# Fitting a two-helix minibinder to a putative pre-16S rRNA nuclease

Let us begin with an isoleucine. It sits on a helix of our target, a putative pre-16S rRNA nuclease from Chloroflexota, and both helices of our 63-residue binder converge on it. Every structure and outcome here is a computer prediction, with no laboratory measurement behind it.

Here is the target: MNPGSILALDVGNVRIGVAASDPTQTISTPLNSLTRKNSIPEIKEICSDRDIVLILVGMPYLPSGKLGTQARITEAFINELKISTEIPIRTADERMTTIEAKIRLKESGYKNTSKAGNKGIIDSAAAAVLLDEYISSL

And here is the starting binder: SEKERELARQEEPASLELAQVLVGLIKGMRAAGHSPDEIADEAQKLLEAHNRFIEANRRAARQ

Predicted complex (target, then binder):
């Protein structure tokens, strides 16, 4: 019997990166990112369409293990999501967050970035890396 | 327009494929011991190249 598909979320201020596993929890595949605002209905739709059994959320803890500003924002989103679904939600420590932040700093300094097709690619890649690491630790 | 819809259809798979390539790049460079700065630099090059491709296609479609 298949354990079921996992949905991974990388929650940012503006966009949410999304990835999903197959039902055997072997392959992690990035999906289209979501706009953070009003994202919960879209997440619920994905969960229904893919028969998601677990939602994994990256938690950007400080190196000390304490919650910084981004982690508190993510925690608030998780609480909002818990109200909307019965699907279990877990958090995972996210190393990709540091790399993601550095890439975004470079993009903000680059005048001609992301006009067209790059929206959410980094976010969804981060979610997929997070999910793949979770699956590998099982 | 029909041309714009077809272009968007083509771009969507390419963007998701780029996300998968980016995942492989990050995982591979981390396993090889590269720093976050080095990984971010290589990732940025990949993303900039993709942006140029997308912008060129959108420009050609608008004519």
């Amino acid at each position: 019997m298949n354990p079921g598909s996992i949905l991974a979320l990388d929650v940012g201020n503006v966009r949410i990166g999304v990835a999903a596993s197959d039902p055997t929890q072997t392959i992690s595949t990035p999906l289209n990112s979501l706009t953070r605002k009003n994202s919960i209905p879209e997440i619920k739709e994905i969960c229904s369409d893919r028969d998601i059994v677990l939602i994994l959320v990256g938690m950007p803890y400080l190196p000390s293990g304490k919650l910084g500003t981004q982690a508190r924002i993510t925690e608030a989103f998780i609480n909002e999501l818990k109200i909307s679904t019965e699907i279990p939600i877990r958090t995972a420590d996210e190393r990709m967050t540091t790399i993601e932040a550095k890439i975004r700093l470079k993009e903000s300094g680059y005048k001609n970035t992301s006009k067209a097709g790059n929206k959410g690619i980094i976010d969804s890649a981060a979610a997929a890396v997070l999910l793949d690491e979770y699956i590998s630790s099982l | 327009s029909e041309k714009e819809r077809e272009l968007a259809r083509q771009e969507e798979p390419a963007s998701l494929e780029l996300a998968q390539v980016l995942v492989g790049l990050i995982k591979g460079m981390r396993a090889a011991g590269h720093s976050p700065d080095e990984i971010a630099d290589e990732a940025q090059k990949l993303l900039e190249a993709h942006n140029r491709f997308i912008e060129a296609n959108r420009r050609a479609a608008r004519q």

That isoleucine is Ile121. With Ile122, Ala125 and Val129, it forms a nonpolar strip on the target, along which the binder's first helix lies. The second helix runs from target Thr98 and Lys102 toward the loop carrying Tyr110 and Asn118. Each mutant is made from, and compared with, the working design, meaning the best one so far.

## 1. N51D

Asn51, on the binder's second helix, hydrogen-bonds to target Asn118. With aspartate there, the mutant ranks about level, and we keep the starting design. Asp51 holds that bond and adds one to target Tyr110, while binder Ile26 loses touch with target Met96. An extra hydrogen bond need not mean a net gain.

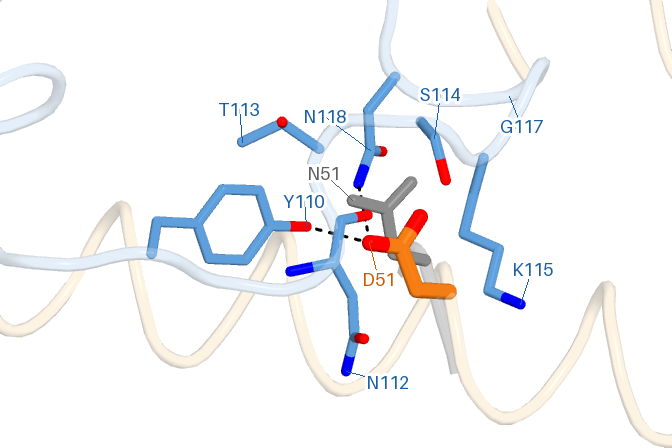
N51D beside target Tyr110 and Asn118, with the old side chain gray, the new one orange and target residues blue. The close-ups each come from a single predicted structure, whose polar contacts are dashed; the text follows the consensus of the predictions, so the two can differ.

## 2. R30W and A40F

Binder Arg30 rests on target Ile99 and forms a salt bridge with Glu133, while binder Ala40 lies against target Lys102 and Ile103. Making both aromatic puts the mutant far behind in the prediction. No reliable placement emerges. Added bulk may keep the surfaces apart, though we cannot say which change is responsible.

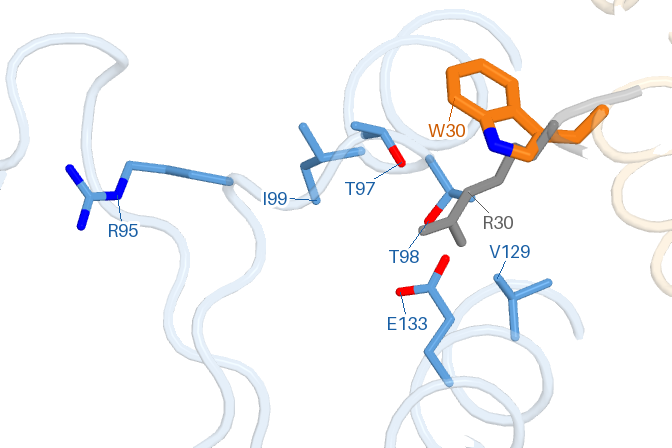
R30W near target Ile99, Val129 and Glu133.

## 3. L22T

On the first helix, Leu22 touches target Ile122 and Ala125. The threonine mutant ranks lower. Thr22 reaches only Ala125, and binder Lys27 fits less closely against target Asp132. A shorter, partly polar side chain probably covers the nonpolar strip less well.

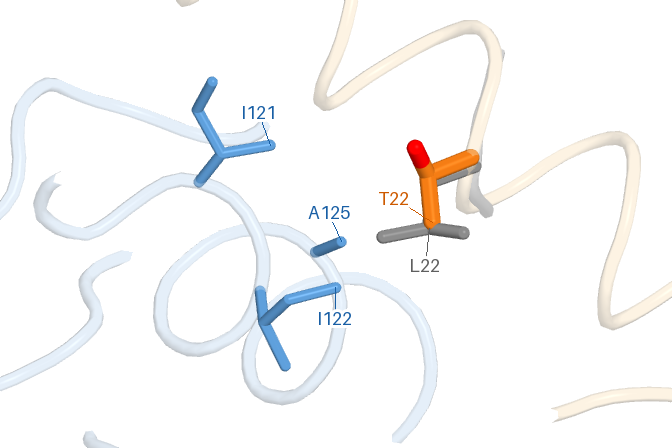
L22T with target Ile121, Ile122 and Ala125.

## 4. A40H

Now binder Ala40, against target Lys102 and Ile103, changes alone, to histidine. This ranks far lower, and the prediction cannot settle where the binder sits. The likely reason is space: where helices approach closely, a methyl group fits and a ring does not.

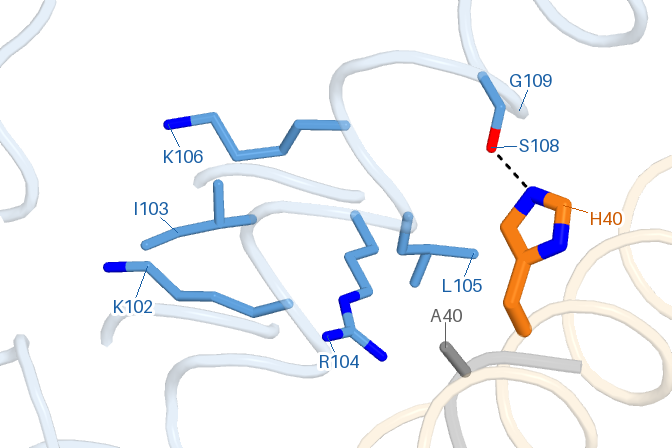
A40H beside target Lys102, Ile103 and Lys106.

## 5. L47F

Leu47, on the second helix, meets target Asn118, Ile121 and Ile122, with a backbone hydrogen bond to Asn118. Phenylalanine comes out ahead in the prediction, and L47F enters the working design.

The ring keeps those neighbors, without the hydrogen bond, and also reaches target Ile103, so it plausibly fills a nonpolar hollow more completely. Elsewhere, binder Glu55 gains a hydrogen bond to target Thr113, and binder Glu48 leaves target Tyr110.

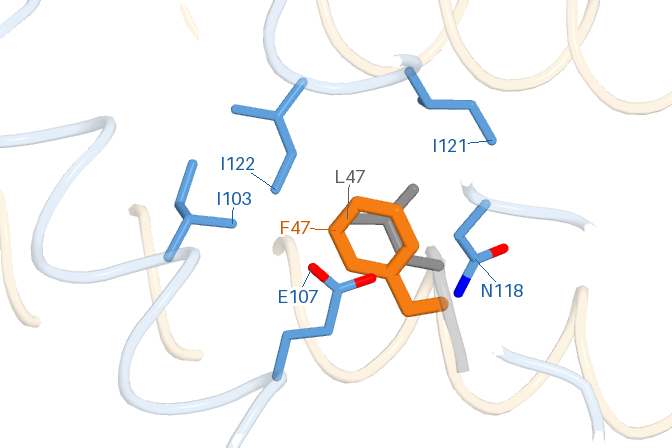
L47F among target Ile103, Asn118, Ile121 and Ile122.

## 6. V23F, D37F and I54R

Binder Val23 sits on target Ala125 and Val129, binder Asp37 makes a salt bridge with target Lys102, and binder Ile54 currently has no consistent partner. Replacing all three leaves the mutant far behind.

The binder shifts. Phe23 spreads across target Ser28, Pro30, Ala128, Val129 and Asp132; Phe37 touches Lys102 without the charge pairing; and Arg54 merely grazes target Ala116 and Gly117. Binder Ile26 and Ala43 lose their target partners, Met96 and Ile103. The ring at 23 may act as a wedge, but the lost salt bridge could matter too.

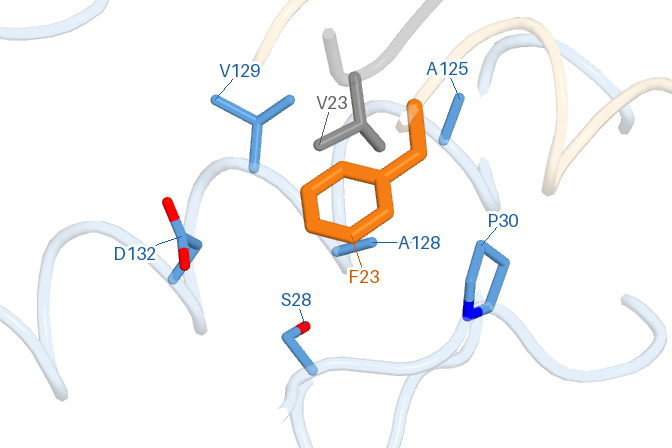
V23F near target Pro30, Ala128, Val129 and Asp132.

## 7. S15N, A49G and N51D

Binder Ser15 touches target Ile121, binder Ala49 makes no lasting contact, and binder Asn51 meets target Ser114 and hydrogen-bonds to Asn118. This mutant ranks higher, so all three changes carry forward.

Asn15 stays on Ile121, and Gly49 stays off the interface. Asp51 now lies against target Tyr110 and Asn112 and hydrogen-bonds to Ser114. Binder Glu48 regains Tyr110, although Gln44 gives up target Lys106, and Phe47 gives up Asn118 and Ile121. A better fit to the loop is possible, but N51D alone made no clear difference earlier, so we cannot hand it the credit.

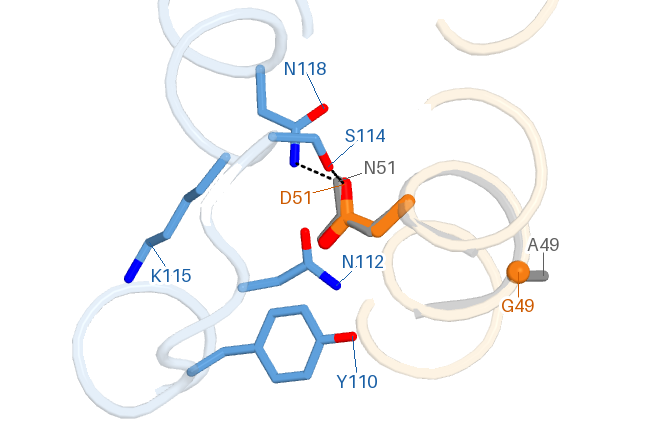
N51D and A49G with target Tyr110, Asn112, Ser114 and Asn118.

## 8. R30V and Q44L

Two polar binder residues become nonpolar: Arg30, which contacts target Ile99 and pairs with Glu133, and Gln44, which touches target Tyr110. The mutant comes out ahead and becomes the working design.

The binder settles into a different position. Val30 meets target Arg95 and Thr97, and Leu44 meets target Leu105 and Tyr110. Binder Lys27 gains target Val129, binder Leu22 loses target Ala125, and binder Pro36 moves from target Thr98 and Ile99 to Thr97 and Glu100. Better nonpolar packing may outweigh the lost salt bridge, though neither change is tested alone.

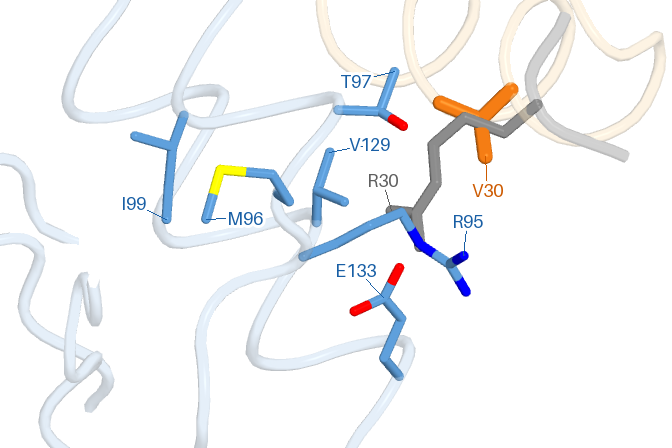
R30V among target Arg95, Thr97, Ile99 and Glu133.

## 9. K27R, F47Y and I54V

Binder Lys27 lies across target Val129 and forms a salt bridge with Asp132. Binder Phe47 now nestles among target Leu105, Tyr110, Asn118, Ile121 and Ile122, while binder Ile54 just brushes target Ser114. Changed together, they rank far lower, with no dependable binding position. Burying tyrosine's hydroxyl could be costly, but the other changes may share the blame.

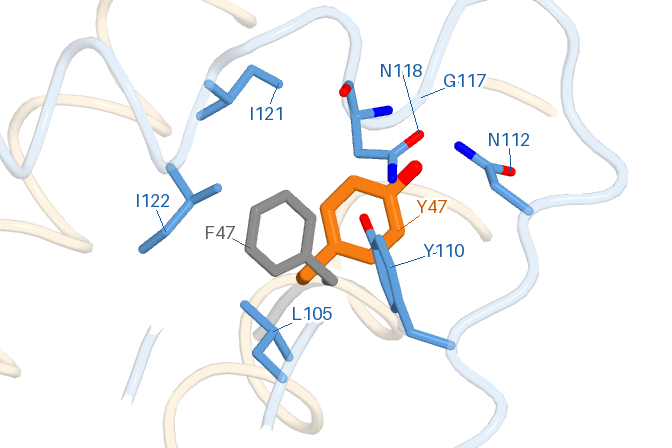
F47Y, overlaid on the working design's pose, with target Leu105, Tyr110, Asn118 and Ile122.

## 10. L16I and I26Q

On the first helix, Leu16 contacts target Leu31 and Asn32, and Ile26 contacts target Val129. The prediction puts this mutant far behind. Ile16 keeps only Asn32, and Gln26 leaves Val129 to skim target Thr97, Thr98 and Ala101. Binder Leu22, Lys27 and Val30 also shed contacts, although Ala19 gains one. Together the changes seem to loosen this helix's nonpolar face.

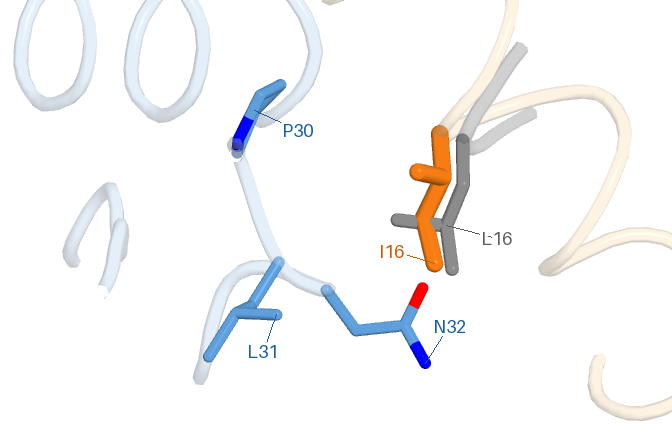
L16I beside target Pro30, Leu31 and Asn32.

## 11. L18Y

Binder Leu18 leans on target Ile121. With tyrosine in its place, the mutant ranks far lower. Tyr18 still touches Ile121, so the local contact does not explain the result. Farther away, binder Leu22 and Asp51 gain contacts while Val30, Pro36 and Leu44 lose some, perhaps because the larger ring disturbs the overall fit.

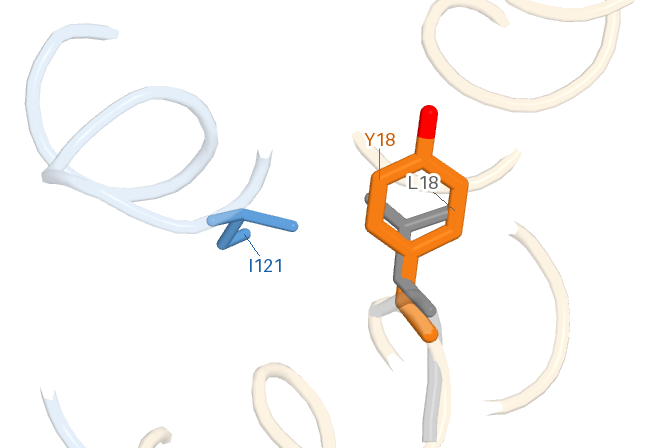
L18Y next to target Ile121.

## 12. E12H

At the edge of the interface, binder Glu12 makes only glancing contact with target Asn32. Histidine comes out behind. It finds no regular partner, but so small a contact loss hardly explains the outcome; removing the negative charge may play a part.

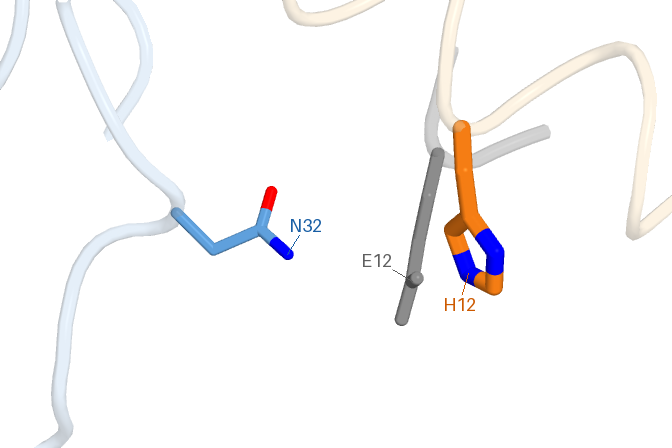
E12H near target Asn32.

## 13. E11D and P36A

Binder Glu11 has no stable contact, whereas Pro36, at the start of the second helix, touches target Thr97, Glu100, Ala101 and Arg104. The result is roughly a tie, and the working design stands. Asp11 remains unengaged, and Ala36 keeps only Glu100 and Ala101, suggesting that proline's other contacts are dispensable.

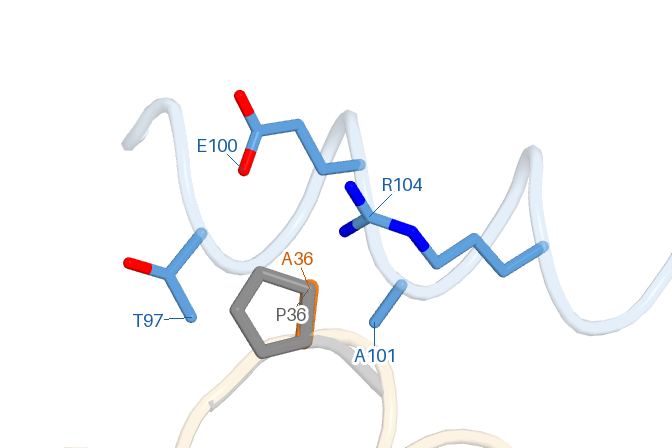
P36A with target Thr97, Glu100, Ala101 and Arg104.

## 14. L22Y and V23F

Back on the nonpolar strip, binder Leu22 touches target Ile122, and binder Val23 touches target Ala125 and Val129. With rings at both positions, the mutant falls far behind. The prediction offers no convincing complex. Crowding is a reasonable guess, consistent with the earlier mutant containing V23F, though neither ring is tested alone.

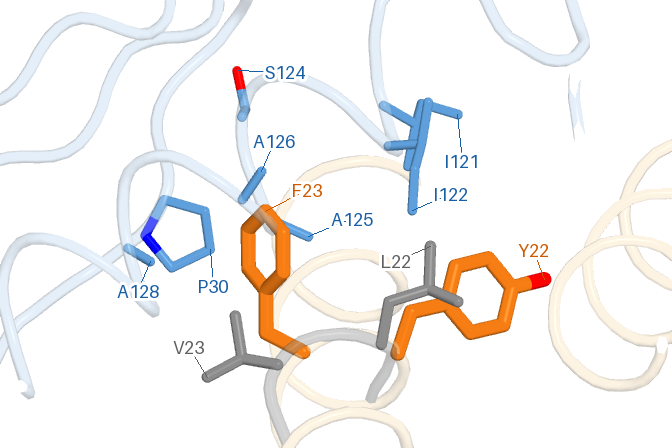
L22Y and V23F, overlaid on the working design's pose, with target Pro30, Ile122 and Ala125.

## 15. A40V

In the working design, binder Ala40 faces target Arg104 and Leu105. Valine adds two methyl groups, and the mutant ranks far lower. The binder shifts, Val40 holds no lasting contact, and binder Pro36 and Asp37 stop packing against Arg104. Along with the histidine and phenylalanine mutants, this suggests room for only a very small side chain.

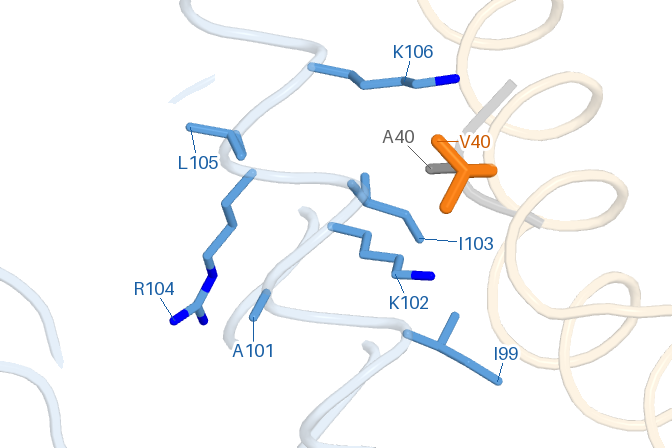
A40V beside target Ala101, Arg104 and Leu105.

## 16. K27R

Here binder Lys27, which touches target Val129 and pairs with Asp132, changes by itself. Arginine ranks lower. The salt bridge survives, but the binder moves: Arg27 and Ile26 are both off Val129, and Val30 leaves target Arg95 and Thr97. Binder Leu22, Ile26 and Pro36 recover some earlier contacts. Lysine's slimmer shape seems to matter along with its charge.

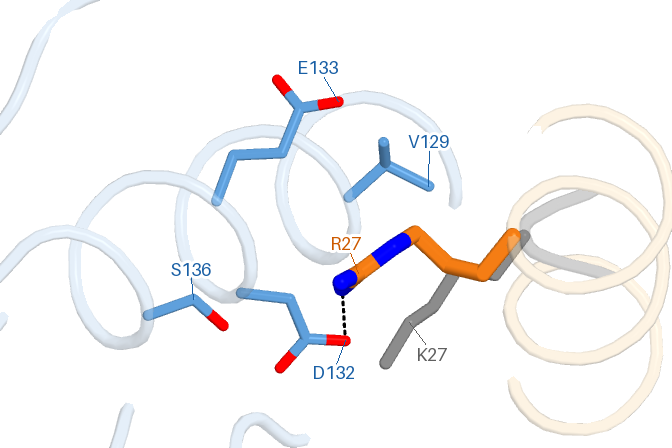
K27R with target Val129 and Asp132.

## 17. E12Q, D37G and D51E

Binder Glu12 grazes target Asn32, binder Asp37 forms a salt bridge with target Arg104, and binder Asp51 hydrogen-bonds to target Asn112. This mutant comes out far behind, and its placement is too uncertain to read contacts from. Glycine cannot make the salt bridge and tends to weaken helices, which may contribute, but we cannot separate the three effects.

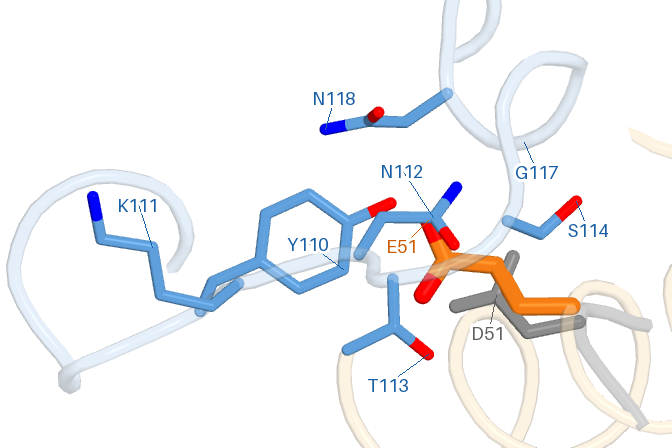
D51E, overlaid on the working design's pose, with target Tyr110, Asn112 and Ser114.

## What this target wants

The best design overall is mutant 8, carrying S15N, R30V, Q44L, L47F, A49G and N51D. It ranks far higher than the start, and its interface is predicted with confidence.

Its sequence is: SEKERELARQEEPANLELAQVLVGLIKGMVAAGHSPDEIADEALKLFEGHDRFIEANRRAARQ

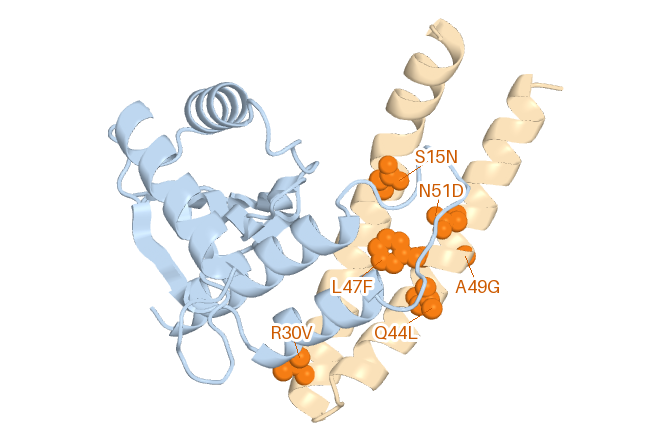
The final complex, with the target pale blue, the binder pale orange and side chains that differ from the start as orange spheres.

On the binder's first helix, the predictions favor aliphatic side chains of moderate size. Leu18, Leu22, Val23 and Ile26 cover the target strip from Ile121 to Val129, and binder Leu16 reaches target Leu31. Mutants with rings or polar groups along that strip all rank lower.

On the second helix, they favor tiny Ala40 against target Arg104 and Leu105, and the larger Phe47 in the hollow beside target Ile121 and Ile122. Phe47 is the only gain traced to a single change; nonpolar Val30 and Leu44 are favored as a pair.

Around this core, the favored design pairs binder Lys27 with target Asp132, binder Asp37 with target Arg104, and binder Asp51 with target Asn112. The predictions argue against enlarging position 40, putting arginine at 27 or putting histidine at 12. Above all, they favor side chains sized to the space the target leaves them.